# Minibinder design against the salivary secreted peptide of Stomoxys calcitrans

Target sequence: MRSLLFFAMMATLATVALSRSGFWGHRESGDTLIYSKDIQVSAKTDKIVTKKVSYDPWFSRPRITAVVVTDNFKDSYGAEPTLLRGGVGQKYVNILLTGQMSKGIDSTVKIYGKK

Starting binder: GLQEIMEEMAEDMQDHLERKMEEKAEEKAEEKAAAKNKYYYFYYENDYAKYAAYAAFLQILIPLAFKRGNPALAFRFMQLLQMVMALLQ

The two are predicted to dock like this:
């Protein structure tokens, strides 16, 4: 029993370490989910696909408290998120999702903000 | 009041559109670089409907600002409309 729990914990930790999820900032009291989008881009043989994701409204612009990019691949083949511009403390954010060679993108971008 | 809200909207829209014009220029540069790099494929969002909606909204705001006796604000909205039209190109 204790060995199984240890292996389960180590397997979970290894899965998280292989995940290409990203997290910027931290949730704050009174913030809300202001943006949520599932990003799916098909794999292209011998290509690295990239996708820019932009949250940049011109109206009703809360300040961003957290940016969460969840890698929906359950293995090591997920796209890596990078923060290009803006982000926490700003009213906009641009995120680049970079797939791996011959792999696609399957990520969820969630952004939290507060007026 | 209404005048202050419209001025704030104009400032916010100018800031937003300036960023979008910079992003479009960067995308053109990335496309040029991608022609030299056979391993990368870039997906860009098609924002045409969004900018068309901005243009329609600005065309309503321009005569409204004139009717409210604020030609400076109307000219600012006209300038923003020109920026939107450039993004639609």
């Amino acid at each position: 029993m204790r060995s199984l729990l240890f292996f389960a914990m180590m397997a979970t930790l290894a899965t998280v370490a292989l995940s290409r999820s990203g997290f910027w900032g931290h949730r704050e009291s009174g913030d809300t989910l202001i943006y949520s989008k599932d990003i799916q881009v098909s794999a292209k043989t011998d290509k690295i696909v990239t996708k820019k994701v932009s949250y940049d409204p011109w109206f009703s612009r809360p300040r961003i408290t957290a940016v969460v990019v969840t890698d929906n691949f359950k293995d090591s083949y997920g796209a890596e998120p990078t923060l290009l511009r803006g982000g926490v403390g700003q009213k906009y954010v641009n995120i680049l999702l970079t797939g791996q060679m011959s792999k696609g993108i399957d990520s969820t971008v969630k952004i939290y903000g507060k007026k | 009041g209404l005048q202050e809200i419209m001025e704030e909207m104009a400032e916010d829209m100018q800031d937003h559109l300036e960023r979008k014009m910079e992003e479009k220029a960067e995308e053109k540069a990335e496309e040029k670089a991608a022609a030299k790099n056979k391993y990368y494929y870039f997906y860009y969002e098609n924002d045409y409907a969004k900018y068309a909606a901005y243009a329609a909204f600005l065309q309503i705001l321009i005569p409204l600002a004139f009717k409210r006796g604020n030609p400076a604000l109307a000219f600012r909205f006209m300038q923003l409309l020109q920026m939107v039209m450039a993004l639609l190109q």

All structures and outcomes here are computed, with each mutant judged on its predicted interface rather than by experiment.

## The first helix and the strand pairing

D12Y/R19A ranks far lower than the starting binder. On the binder's first helix, D12 forms a salt bridge with target R61, while R19 bridges to target D56 and rests against target Y92. The mutant cannot be placed confidently on the target. Losing the charge pairs is a plausible cause, though neither substitution is tested alone.

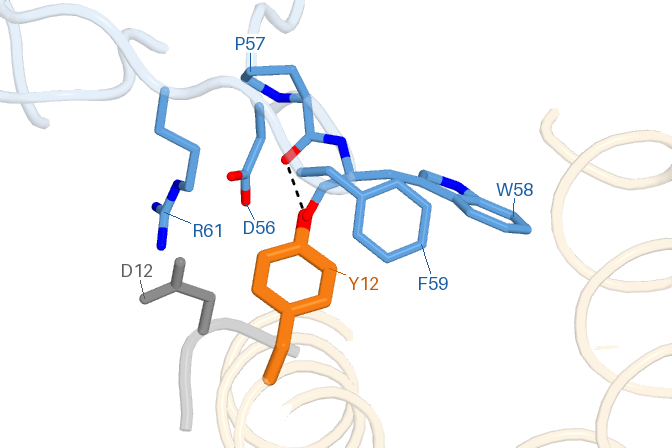
D12Y near target D56, W58 and R61, with the old side chain in gray, the new one in orange and target residues in blue. Each close-up shows one of several predicted models, with close polar atoms joined by dashes; only those that persist from model to model count as bonds in the text.

Y40L/Y41K is a large predicted loss. In the binder's strand, Y40 lies against target I48 and T50, and Y41 pairs its backbone with those residues while leaning on target K44. The mutant has no reliable bound structure. Leucine offers less surface than a ring, and lysine may be repelled by K44.

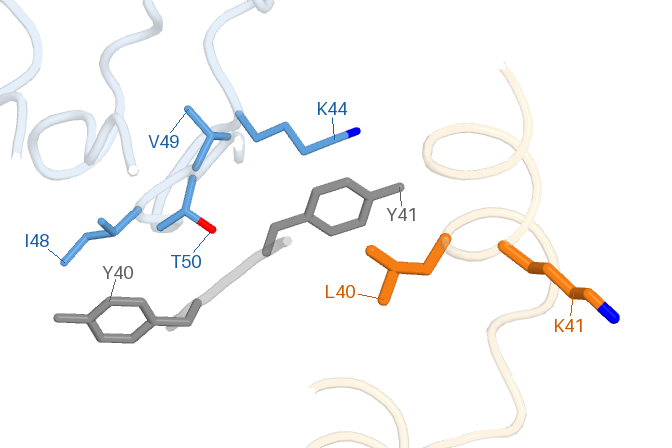
Y40L/Y41K laid onto the earlier design's pose, with target K44, I48, V49 and T50.

Y43V/E45D ranks higher and becomes the parent sequence. Binder Y43 spreads over target V41, K44, V49 and K51. Valine keeps only the K51 contact and the backbone hydrogen bond to target T50, but its branched shape generally suits strands. In the following loop, shortening binder E45 to aspartate moves its salt bridge from target K37 to K51.

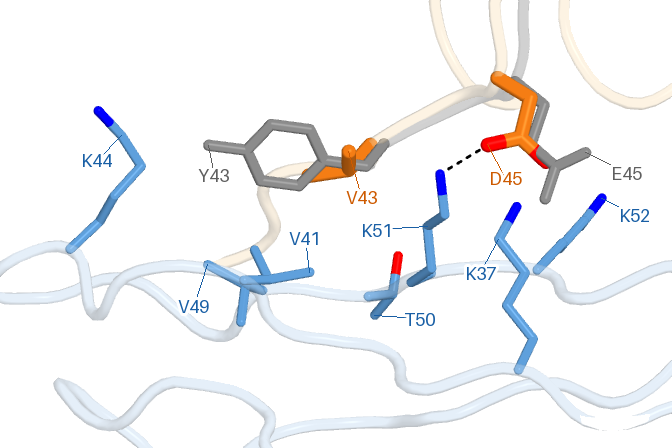
Y43V/E45D with target K37, V41, K44, V49, T50 and K51.

V43Y, a reversion that leaves binder D45 in place, ranks lower than the new parent. The ring regains target V41, K44 and V49 but gives up K51, and binder Y41 loses touch with target K47. Valine is therefore preferred in this background, despite reaching less of the target.

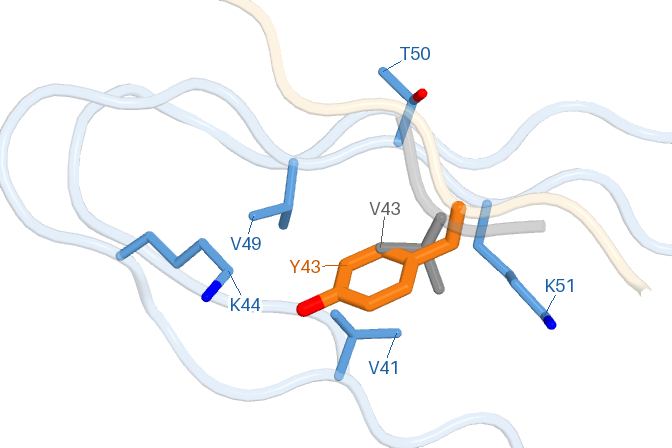
V43Y with target V41, K44, V49, T50 and K51.

With V43L/D45R the predicted loss is large. Binder V43 and D45 both engage target K51 in the parent, whereas the mutant's placement is uncertain. Arginine probably meets repulsion among the target's lysines, and leucine may suit the strand less well than valine.

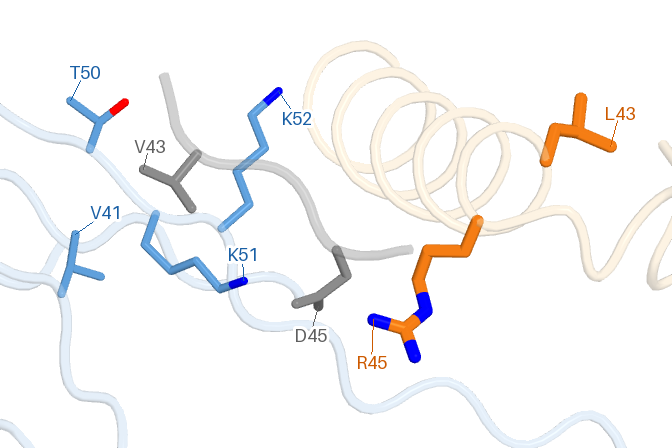
V43L/D45R laid onto the earlier design's pose, with target V41, T50, K51 and K52.

## Target W58 and the ends of the binder's strand

M13V/F57L ranks about level with the parent sequence, which is kept. These binder positions, one on each of the first two helices, touch target W58 before and after. Binder L58 joins them, while binder M9 shifts to target F59 and binder K20 loses its contacts with target S54 and D56. The patch seems to tolerate some exchange of nonpolar side chains.

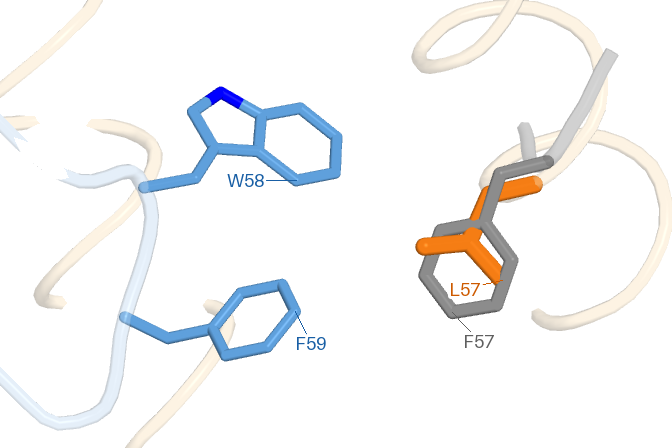
F57L beside target W58 and F59.

Y40R/D45E ranks lower. Arginine only grazes target I48 and T50, which the binder's tyrosine had covered, and the glutamate's salt bridge returns from target K51 to K37. Either the thinner packing or the change of partner could be responsible.

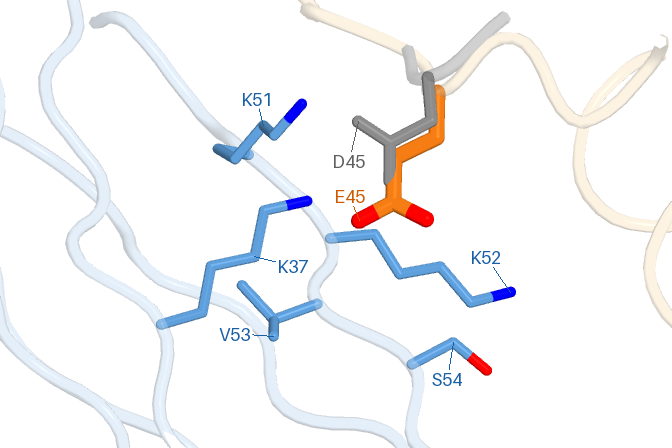
D45E with target K37, K51, K52 and S54.

Y39P/Y54G gives a predicted gain and is carried forward. Just before the binder's strand, proline keeps the backbone hydrogen bond to target I48 but drops the tyrosine's contact with target M101. In the second helix, glycine leaves little touching target W58. Binder L17 now meets that tryptophan, and binder M9 and M13 reach target F59. Removing a bulky ring may let the first helix settle differently, or proline may steady the loop.

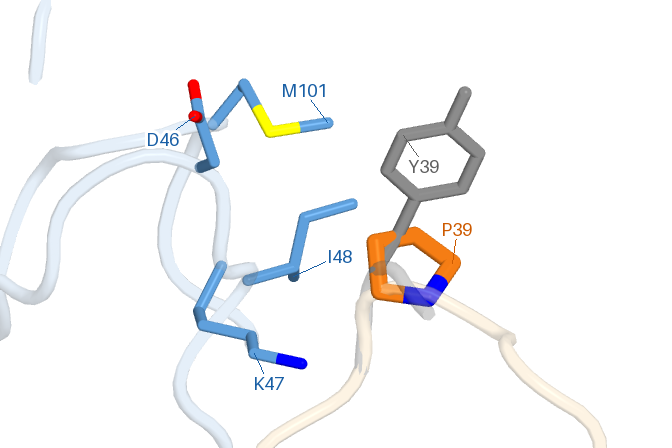
Y39P with target D46, K47, I48 and M101.

L17S alone ranks far lower. Binder L17 lies against target W58, whereas serine makes no lasting contact with the target. Binder H16 gains a hydrogen bond to W58, but binder K50 loses one to the backbone of target D56. The likely lesson is that the tryptophan needs nonpolar cover here, which a small polar side chain cannot supply.

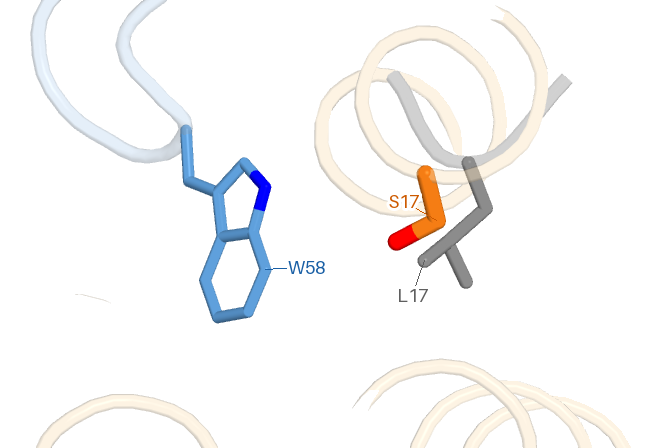
L17S beside target W58.

E31K/P39Y/V43Y leaves the ranking essentially unchanged, and the parent sequence stays. Binder position 31 has no persistent target contact with either charge. Y39 recovers target M101, and Y43 covers target V41 and V49 while this time keeping K51. Valine's earlier advantage may thus depend on context, or be offset by the other substitutions.

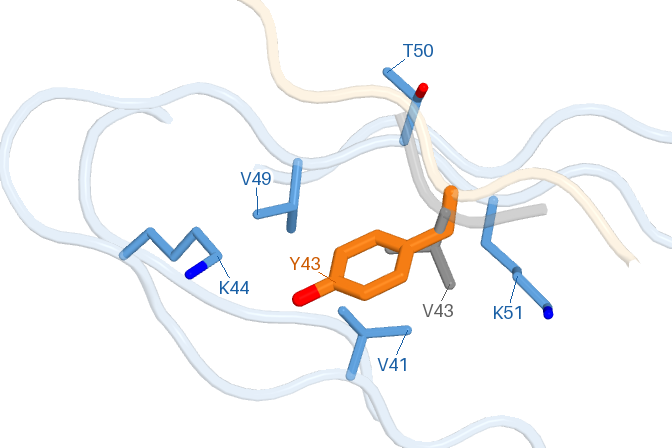
V43Y with target V41, K44, V49, T50 and K51.

K38G ranks higher and joins the parent sequence. In the loop leading into the binder's strand, the lysine only brushes target K47, whereas glycine forms a backbone hydrogen bond to it. Binder E23 also gains a hydrogen bond to target N94. Glycine may let the loop turn more easily, and it removes a positive charge near a target lysine.

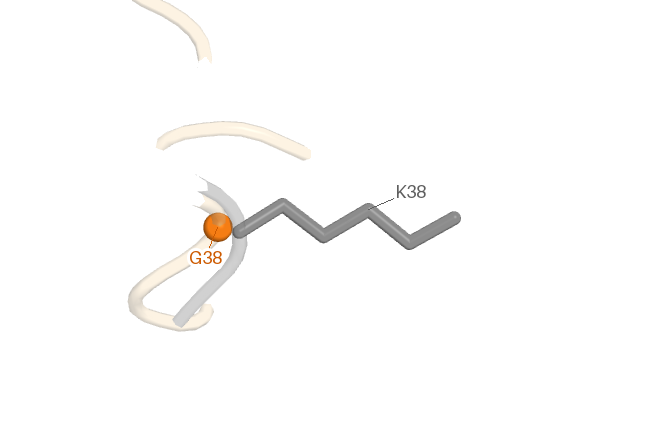
K38G, with no target residue close enough to be drawn.

## Polar contacts along the first helix

For H16L/E26Y/D45W, the result is a large predicted loss. Binder H16 hydrogen bonds to both the side chain and backbone of target D56, while leucine can only nestle against D56, P57 and W58. Binder Y26 loses the glutamate's salt bridge to target K52, and binder W45 lies against target K37 and K51 without pairing with their charges. Nonpolar contact appears a poor trade for these polar bonds, though the cost cannot be divided among the substitutions.

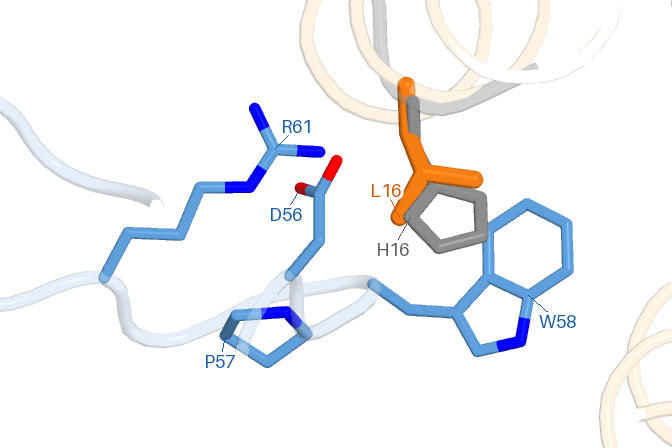
H16L with target D56, P57, W58 and R61.

E23L brings a predicted gain and is adopted. Binder E23 hydrogen bonds to target N94 but sits close to the like charge of target D56. Leucine rests against N94 with no such repulsion, and that relief probably outweighs the lost bond.

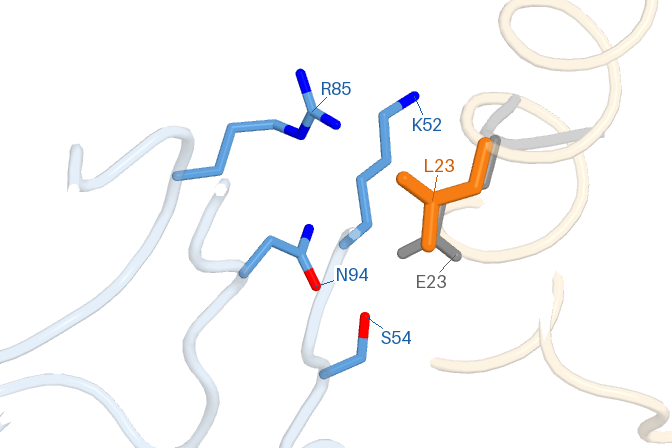
E23L with target K52, S54, R85 and N94.

## The interface rim and the second helix

E22V/F42Y/I60Q ranks higher and becomes the parent sequence. The substituted binder residues do little to explain why: V22 just reaches target R85, position 42 skims target T50 with either ring, and position 60 has no stable target contact. The effect may be indirect, since binder V43 now touches target V41 and binder K50 hydrogen bonds to target D56 and W58.

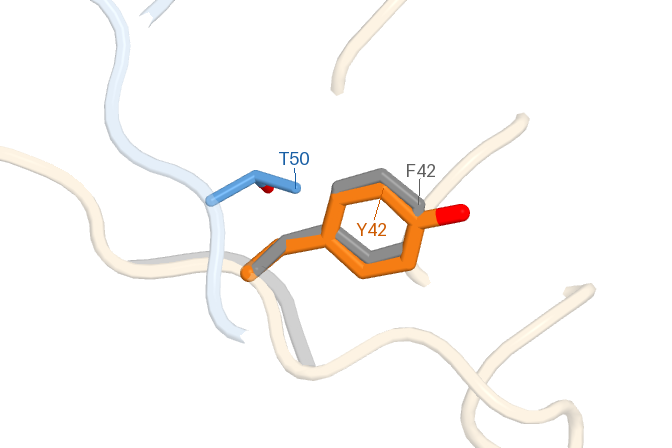
F42Y beside target T50.

P39Y/Y51M ranks lower. Binder position 39 keeps its backbone bond to target I48, and methionine touches target W58 as binder Y51 did. Elsewhere, binder N37 and Y41 lose target K47, and binder V43 loses target V41. The strand may be seated less well, but since P39Y also appeared in a neutral mutant, Y51M could equally be the cause.

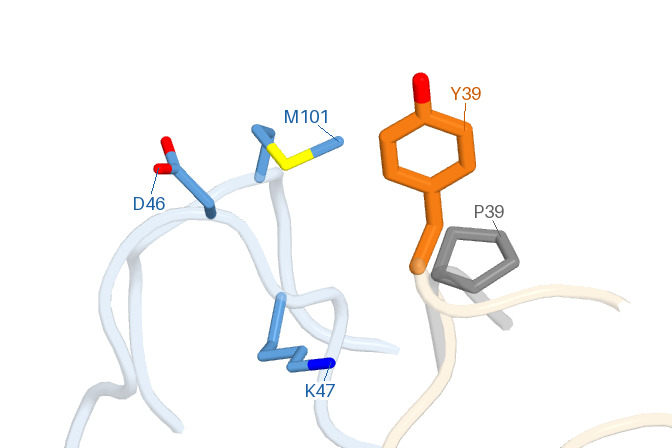
P39Y with target D46, K47 and M101.

K50A yields no clear predicted gain or loss, so the lysine stays. Binder K50, in the second helix, hydrogen bonds to the backbone of target D56 and both bonds to and lies against target W58. Alanine keeps only a faint touch on W58, which binder V84 now also reaches. The lysine's contacts look dispensable in this setting.

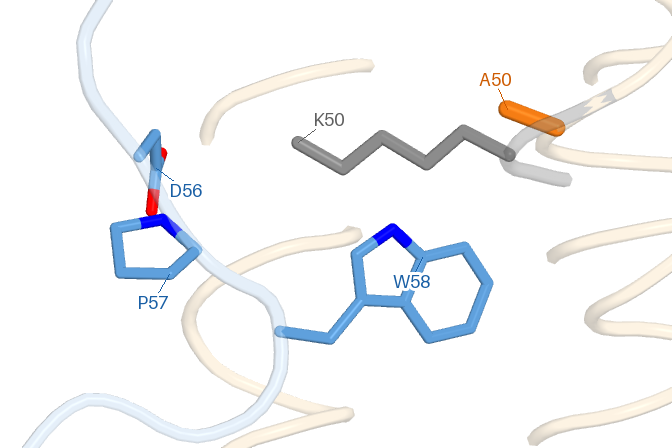
K50A with target D56, P57 and W58.

L23E/K50A ranks lower than the parent sequence. Binder E23 regains its hydrogen bond to target N94, along with its closeness to the negative target D56. Binder A50 makes no sustained target contact, and binder D45 loses a salt bridge to target K37. Because K50A alone is neutral, the glutamate is the likely cause, in agreement with the E23L result.

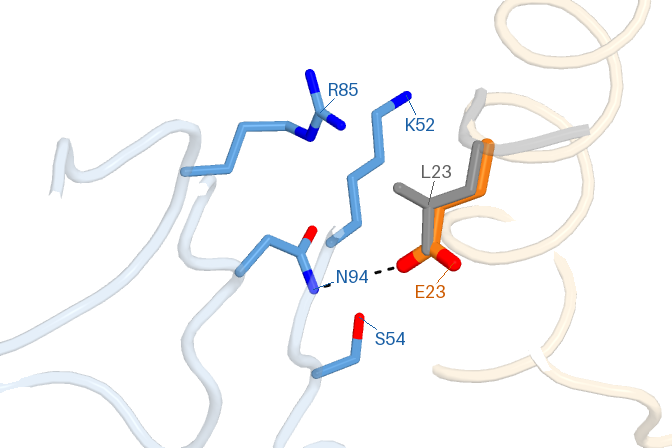
L23E with target K52, S54, R85 and N94.

## What the predictions favor

The best design carries E22V/E23L/K38G/Y39P/F42Y/Y43V/E45D/Y54G/I60Q. It ranks far higher than the starting binder, and its interface is predicted with confidence.

Final binder: GLQEIMEEMAEDMQDHLERKMVLKAEEKAEEKAAAKNGPYYYVYDNDYAKYAAGAAFLQQLIPLAFKRGNPALAFRFMQLLQMVMALLQ

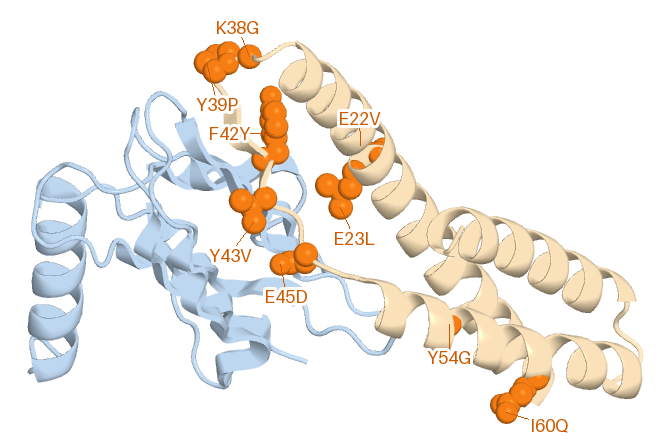
The final complex, with the target in pale blue, the binder in pale orange and the side chains that differ from the start as orange spheres.

The predictions favor a binder strand that pairs its backbone with target I48 and T50. The best design has tyrosines at binder positions 40 and 41, and glycine at 38 is preferred to lysine in the approach loop. Valine at 43 is favored in at least one background, while D45 pairs with target K37 and K51. Every mutant that puts a positive charge at 40, 41 or 45 ranks lower, although each carries a second substitution.

Target W58 and F59 call for nonpolar cover. Binder L17 has the clearest support, with M9, M13, Y51 and F57 completing the patch. There is some latitude at 13 and 57, and neither the ring at 54 nor the lysine at 50 appears necessary.

Along the first helix, the favored design matches the target's charges: binder D12 faces target R61, binder H16 and R19 bond to target D56, and binder E26 and E30 face target K52, with E26 also reaching R85. Support for these comes from modelled contacts and combined substitutions, so their individual worth is uncertain. At binder position 23, uncharged leucine is preferred. The predictions argue against an acid there, a small polar residue at 17, and wholesale replacement of the polar contacts with nonpolar side chains.